The target is a clan AA aspartic protease, or possibly one domain of it, from an unclassified Bacteroidota bacterium.

Target sequence: MKLKSYKIPLEIIEMDGDGYHLLVKCKINKLKNCNLVIDTGASKTVFDKSAIFDFVEIIENDQELHSAGINADFMESYFCNIKNLTIVDFKINNFQSVLIDLTNINELYLKTINKKLTGLIGGDFLMEYNAVIDYKKKILKLSY

The starting design is a 79-residue minibinder: GKRRRRMSRALRRRLRRRYRERFRGDDRAFSFSLILFLFLLYLEMKMENGEITEEEVERKFDGFLDRLARINDLFARRR

Modelled complex:
């Protein structure tokens, strides 16, 4: 069986102290112009709660940790469904993932590379869609 | 003349060791490599700016590890 291939532009940005970050543009439901960073060292894809909480269906949250203390770290976690995840011309319906609060990390990201991070693509996504990262052509090739 | 940008090597090594120990032996533990790195870099920025102390870095990192453990739990429930 032959898979259909999609070539997605990568934006490759040097981050002081960490080499090169690979960003793709996406649309999450009605939220346009989101940035996702590729993280081959991560097992799972996650999204920033502060960026998309109001745009997605919340399935489950970590109420127990939130209820345990006012001084709990501000990284709250929620399980969600993204009805339409569009990465350029690559479209995924009903992508389920976890929301975490990346506000502090985004403070850093904005200061260092002037980009707002909406999520991190991990190994679950990359394996599912047979990803090929082409640094020379600056593309992420996805097959489904 | 560069500005000092430090979290000491000893502190950085100690925090990374806490991460490894927190998830040691959990075959199902998810890796959070970029999130871990970015949070450490965020803490270093805050120390450099004088906004937090080394003791506060350690407390904030422990809270961060608790959050990562809860994320692991959320993903495990979806099995």
């Amino acid at each position: 069986m032959k898979l259909k291939s999609y070539k997605i532009p990568l934006e490759i940005i040097e981050m002081d102290g960490d080499g090169y970050h690979l960003l793709v543009k996406c649309k999450i439901n009605k939220l346009k112009n989101c940035n996702l960073v590729i993280d081959t060292g991560a097992s799972k894809t996650v999204f920033d709660k502060s960026a998309i909480f109001d745009f997605v269906e919340i399935i489950e949250n970590d109420q127990e940790l939130h209820s345990a203390g006012i001084n709990a770290d501000f990284m709250e976690s929620y399980f969600c469904n993204i009805k339409n995840l569009t990465i350029v011309d690559f479209k995924i319906n009903n992508f389920q993932s976890v929301l975490i609060d990346l506000t502090n990390i985004n403070e850093l990201y904005l200061k260092t590379i002037n980009k707002k991070l909406t999520g991190l693509i991990g190994g679950d996504f990359l394996m599912e869609y047979n990803a090929v990262i082409d640094y020379k052509k600056k593309i992420l090739k996805l097959s489904y | 003349g560069k500005r000092r940008r430090r979290m000491s090597r000893a502190l950085r090594r100690r925090l990374r060791r806490r991460y490894r120990e927190r998830f040691r032996g959990d075959d199902r533990a998810f890796s959070f490599s970029l999130i871990l790195f970015l949070f450490l870099l965020y803490l270093e920025m805050k120390m450099e700016n004088g906004e937090i102390t080394e003791e506060e870095v350690e407390r904030k990192f422990d809270g961060f590890l608790d959050r990562l453990a809860r994320i692991n739990d959320l993903f495990a429930r979806r099995r």

The site includes the target's loop from Asp39 to Thr45, a helix bearing Ile105 and Leu108, and strands bearing Phe79 and Val98. All structures and outcomes here are computed predictions, not laboratory measurements. Each step alters the template, the best design so far. Substituted residues are the binder's, and the partners they contact are the target's.

## Step 1: Leu34 and Lys46

Q: Leu34 lies against the target's Val37, Asp39 and Leu120, and Lys46 forms a salt bridge with Glu107. Does tyrosine in place of Leu34, with asparagine in place of Lys46, improve predicted binding?

A: No, it makes it far worse. No reliable bound arrangement emerges. Crowding at 34 or the lost charge at 46 could be responsible.

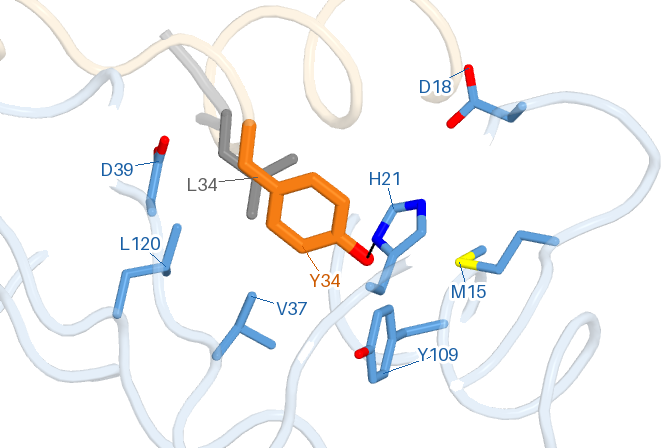
Tyrosine in place of Leu34 near Val37, Asp39 and Leu120, with the old side chain gray, the new one orange and target residues blue. These views use one predicted model apiece and draw its polar contacts as dashes; the description keeps to bonds found in a majority of the models.

## Step 2: Tyr42 and Arg67

Q: Tyr42 touches the target's Asn104, and Arg67 touches Glu76. With asparagine in place of Tyr42 and isoleucine in place of Arg67, what is the effect on predicted affinity?

A: Negative. The binder's placement becomes uncertain. Losing a broad ring, or a positive charge near an acid, may explain it.

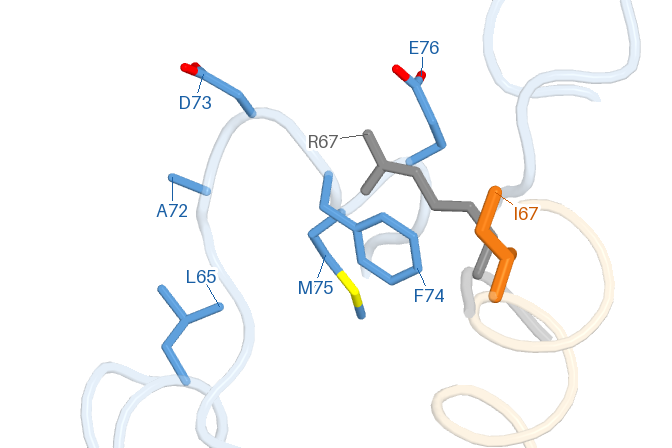
Isoleucine in place of Arg67, near Phe74, Met75 and Glu76.

## Step 3: Phe37 and Leu38

Q: Phe37 rests on the target's Asp18, and Leu38 on Met15, Ile105 and Tyr109. Were the binder to carry aspartate in place of Phe37 and phenylalanine in place of Leu38, how would it fare?

A: Likely worse than the template. Its position is unresolved, but aspartate might repel Asp18, and phenylalanine might overfill leucine's space.

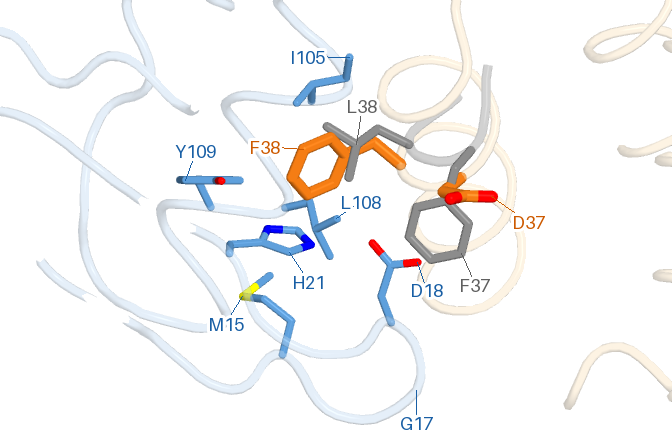
Aspartate in place of Phe37 and phenylalanine in place of Leu38, near Met15, Asp18 and Ile105.

## Step 4: Phe30 and Phe39

Q: Phe30, in a loop, touches the target's Ser43 and Lys44, while Phe39 grazes Asn104 and Ile105. Would proline in place of Phe30 and histidine in place of Phe39 weaken predicted binding?

A: No, it stays about the same. Pro30 keeps Lys44 and His39 still only grazes, so neither phenylalanine seems essential.

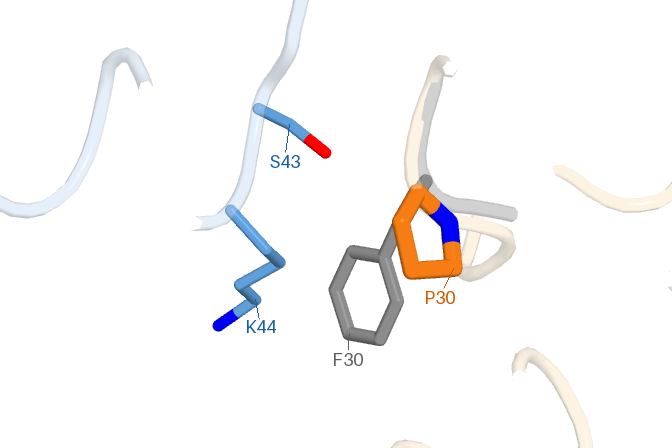
Proline in place of Phe30, near Ser43 and Lys44.

## Step 5: Leu38 and Arg77

Q: Leu38 meets the target's Met15, Ile105 and Tyr109, and Arg77 pairs with Glu64. Does alanine in place of Leu38, with leucine in place of Arg77, improve predicted binding?

A: No, it makes it far worse, with no dependable placement. Alanine probably leaves a hydrophobic hollow unfilled, though a salt bridge is also removed.

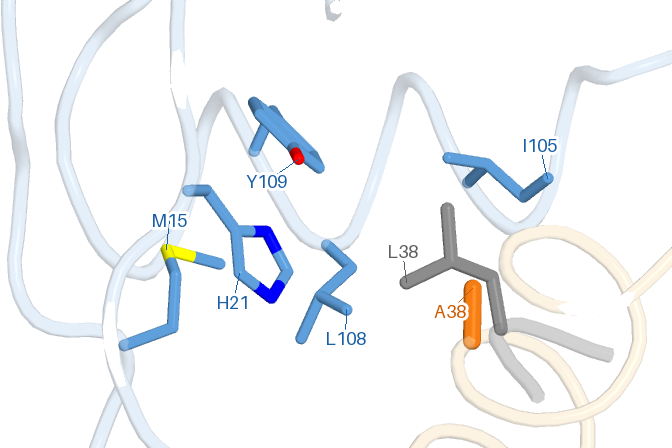
Alanine in place of Leu38, near Met15, Ile105 and Tyr109.

## Step 6: Phe30 and Tyr42

Q: Phe30 contacts the target's Ser43 and Lys44, and Tyr42 contacts Asn104. How do leucine in place of Phe30 and asparagine in place of Tyr42 affect predicted affinity?

A: Negatively. Leu30 keeps both partners and Asn42 hydrogen-bonds to Asn104's backbone, but the binder's Leu38 loses Met15 and its Met45 loses Glu107. Asn42 also featured in step 2, suggesting that tyrosine helps seat this helix.

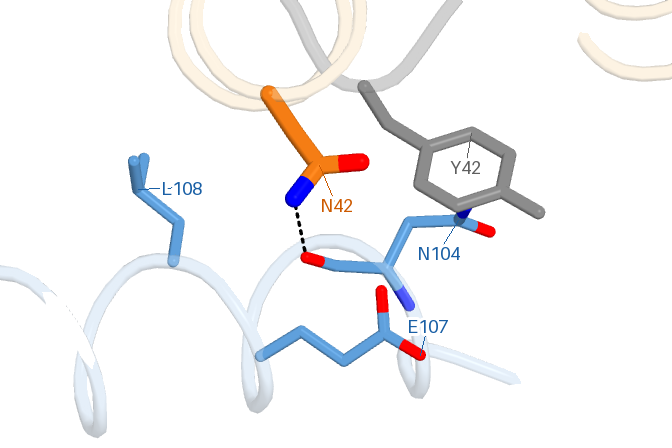
Asparagine in place of Tyr42, near Asn104, Glu107 and Leu108.

## Step 7: Phe30 and Arg77

Q: Phe30 lies on the target's Ser43 and Lys44, and Arg77 pairs with Glu64. How would tryptophan in place of Phe30 and lysine in place of Arg77 fare?

A: Likely on par with the template. Trp30 keeps Lys44, while Lys77 finds no lasting partner, so the salt bridge appears dispensable.

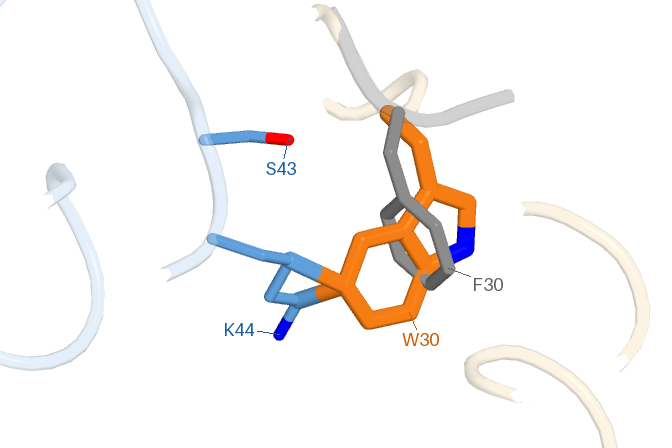
Tryptophan in place of Phe30, near Ser43 and Lys44.

## Step 8: Ala29 and Arg78

Q: Ala29 has no regular partner, while Arg78 touches the target's Phe79 and hydrogen-bonds to Gln96. Would arginine in place of Ala29 and histidine in place of Arg78 weaken predicted binding?

A: No, it improves, and this becomes the template. His78 keeps Phe79 and hydrogen-bonds to Glu60, and the binder's Leu74 gains Tyr78. Arg29 stays unengaged, so the compact polar ring is the likelier, though unproven, cause.

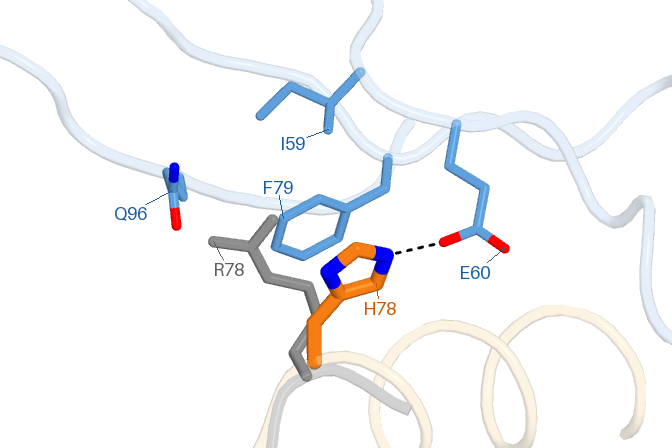
Histidine in place of Arg78, near Glu60, Phe79 and Gln96.

## Step 9: Arg67 and Arg70

Q: Arg67 now pairs with the target's Asp101, and Arg70 touches Asp62, Leu65 and Phe74. Does lysine in place of Arg67, with asparagine in place of Arg70, improve predicted binding?

A: No, it is roughly neutral, and the template stays. Both merely brush Glu76, suggesting that the lost contacts add little.

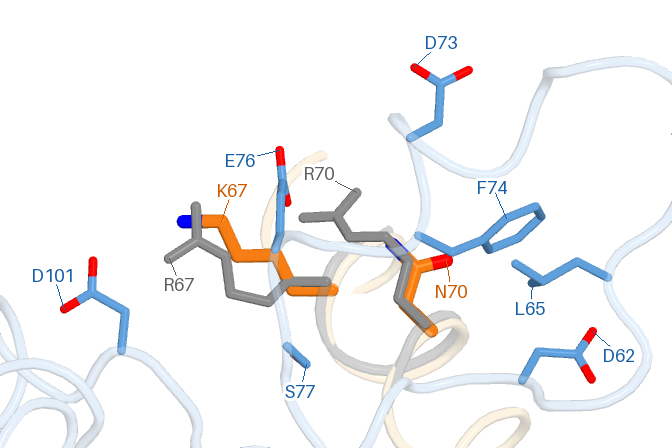
Lysine in place of Arg67 and asparagine in place of Arg70, near Asp62, Glu76 and Asp101.

## Step 10: Leu41 and Arg70

Q: Leu41 touches the target's Leu108, and Arg70 touches Asp62, Leu65 and Phe74. What do isoleucine in place of Leu41 and tryptophan in place of Arg70 do to predicted affinity?

A: Essentially nothing. Ile41 keeps Leu108, and Trp70 meets Gln63 and Leu65. The binder shifts, with gains and losses elsewhere that may cancel.

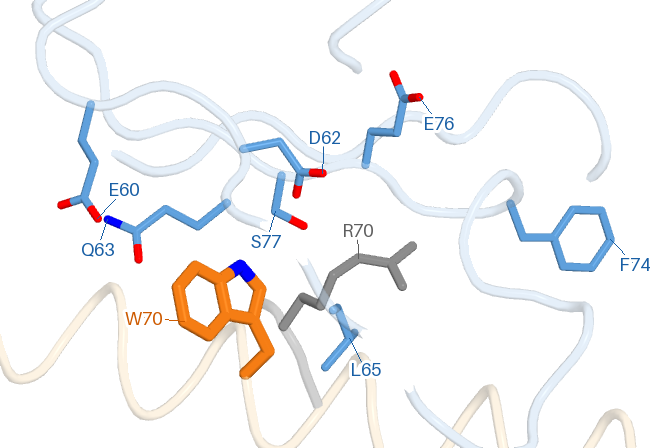
Tryptophan in place of Arg70, near Asp62, Gln63 and Leu65.

## Step 11: Leu34 and Phe37

Q: Leu34 contacts the target's Val37, Asp39 and Leu120, and Phe37 contacts Asp18. How would isoleucine in place of Leu34 and tyrosine in place of Phe37 fare?

A: Likely worse than the template. Both keep their partners, so their own contacts offer no explanation. Elsewhere, links to the target's Gly41, Ser43 and Glu107 disappear, perhaps because the helix sits differently.

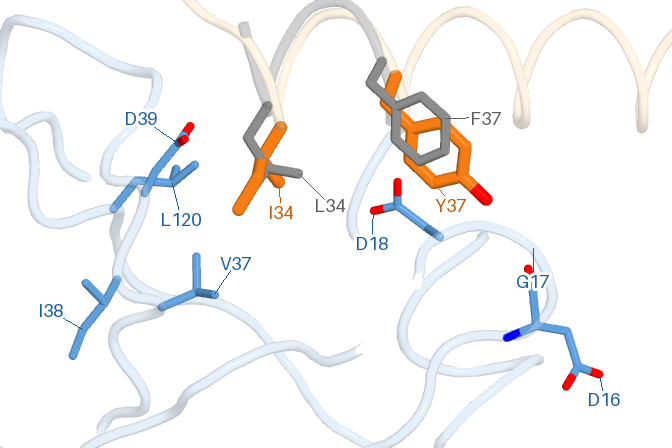
Isoleucine in place of Leu34 and tyrosine in place of Phe37, near Asp18, Val37 and Leu120.

## Step 12: Ile35 and Phe75

Q: Ile35 touches the target's Leu120, and Phe75 nestles among Lys44, Val46, Ser97 and Val98. Would valine in place of Ile35 and tyrosine in place of Phe75 weaken predicted binding?

A: Yes. Val35 keeps Leu120, while Tyr75 hydrogen-bonds to Thr45's backbone but loses Val46 and Ser97. The hydroxyl may displace the ring, though the smaller valine could contribute.

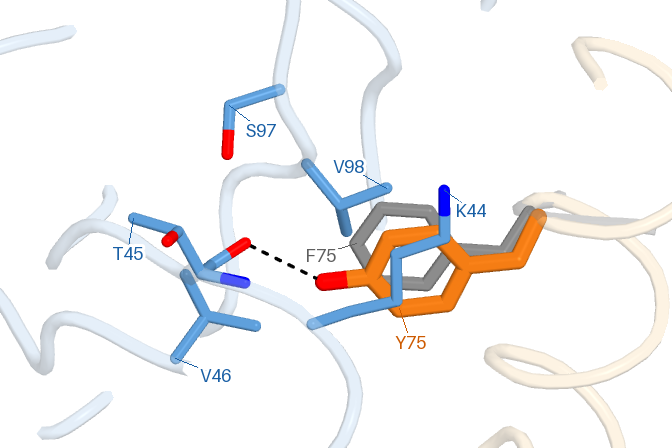
Tyrosine in place of Phe75, near Thr45, Val46 and Val98.

## Step 13: Arg3 and His78

Q: Arg3 has no regular partner, while His78 touches the target's Phe79 and hydrogen-bonds to Glu60. Does leucine in place of each improve predicted binding?

A: No, it makes it worse. Leu3 stays unengaged, and Leu78 keeps only Phe79. Its inability to hydrogen-bond to Glu60 is a plausible cause.

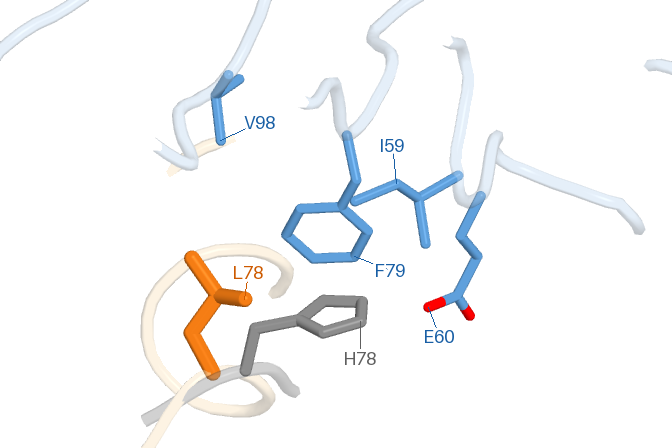
Leucine in place of His78, near Glu60 and Phe79.

## Step 14: Phe39 and Asp66

Q: Phe39 touches the target's Asn104, and Asp66 makes no lasting contact. With tyrosine in place of Phe39 and arginine in place of Asp66, what is the effect on predicted affinity?

A: Positive, and both enter the template. Tyr39 meets Ile105, Arg66 forms a salt bridge with Glu64, and the binder's Ile35 gains Leu102 and Ile105. Reversing the charge near an acidic patch may help, as may the added packing.

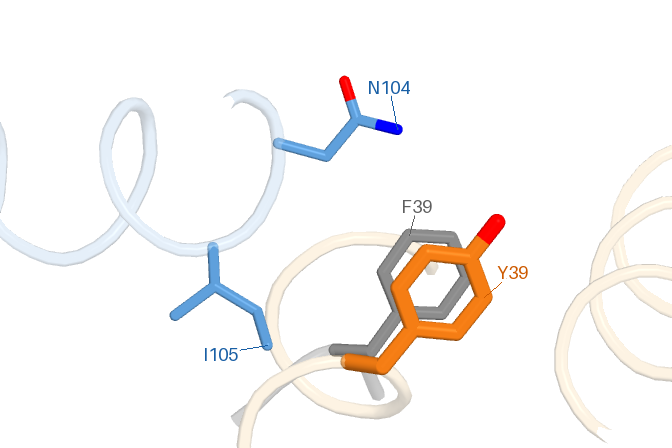
Tyrosine in place of Phe39, near Asn104 and Ile105.

## Step 15: Leu34 and His78

Q: Leu34 contacts the target's Val37, Asp39 and Leu120, and His78 contacts Glu60 and Phe79. How would histidine in place of Leu34 and tyrosine in place of His78 fare?

A: Likely worse than the template. Tyr78 keeps both partners, including the hydrogen bond. His34 hydrogen-bonds to Asp18 but leaves Val37 and Leu120, probably a poor trade for hydrophobic burial.

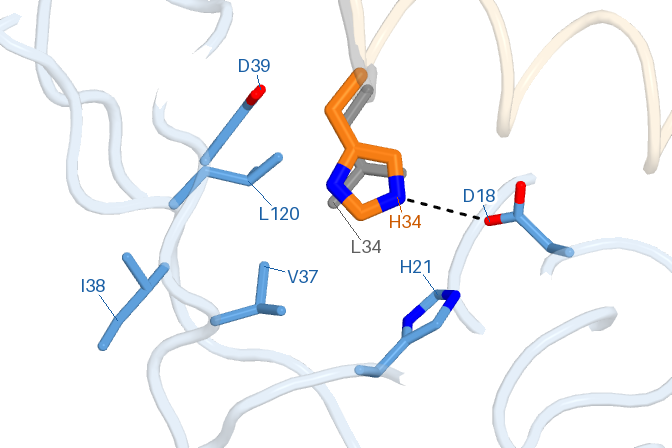
Histidine in place of Leu34, near Asp18, Val37 and Leu120.

## Step 16: Ile35 and Phe37

Q: Ile35 touches the target's Ile100, Leu102, Ile105 and Leu120, and Phe37 rests on Asp18. Would leucine in place of Ile35 and serine in place of Phe37 weaken predicted binding?

A: No, it improves, and both are kept. Leu35 retains only Ile105, Ser37 skims Asp18, and the binder's Leu34 gains His21. These sparser contacts do not explain the gain, though a small neutral residue beside Asp18 may let the helix settle.

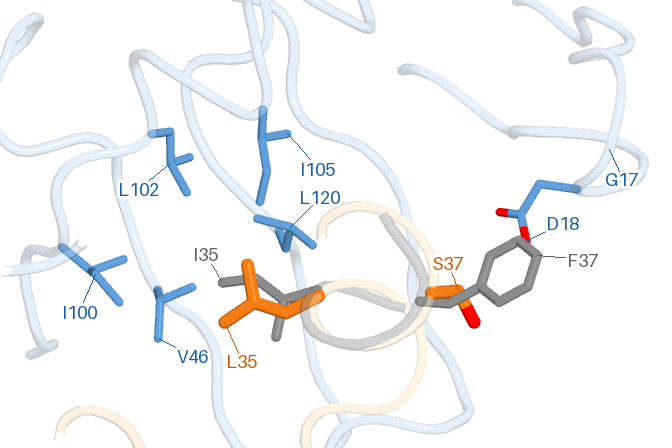
Leucine in place of Ile35 and serine in place of Phe37, near Asp18, Ile105 and Leu120.

## What the target wants

The best design carries Arg29, Leu35, Ser37, Tyr39, Arg66 and His78. It is predicted to bind far better than the start, with a confidently modelled interface.

Final sequence: GKRRRRMSRALRRRLRRRYRERFRGDDRRFSFSLLLSLYLLYLEMKMENGEITEEEVERKFDGFLRRLARINDLFARHR

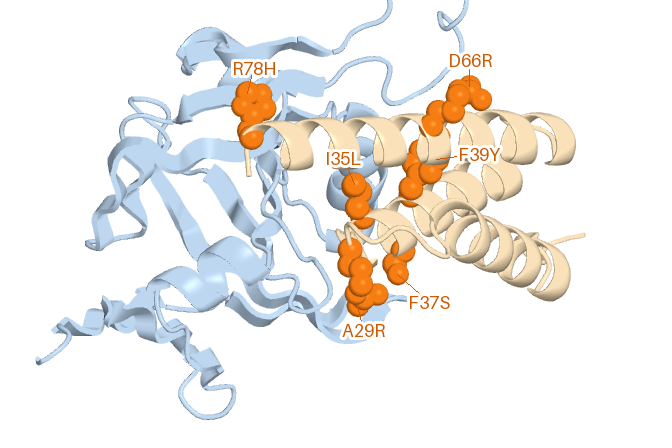
The final complex, with the target pale blue, the binder pale orange and side chains that differ from the start as orange spheres.

Since substitutions come in pairs, individual preferences are inferences. The predictions favor leucine at binder position 34, against the target's Val37 and Leu120, and at 38, against Met15, Ile105 and Tyr109. They favor keeping Tyr42 beside the target's Asn104 and Phe75 against its Val46 and Val98. Position 78 seems to suit a ring that can hydrogen-bond to Glu60, and Leu35 with Ser37 is preferred to the original pair.

In the final model, the binder's Ser31 and Ser33 hydrogen-bond to the loop at Gly41, and Tyr39 now hydrogen-bonds to Asp73. Its Lys46, Lys60, Arg67, Arg70 and Arg77 pair with target acids, although positions 70 and 77 tolerate some change, as does 30.

The predictions argue against polar rings at 34, shrinking or enlarging Leu38, asparagine at 42 and an acid facing Asp18. A new hydrogen bond does not appear to repay lost hydrophobic packing.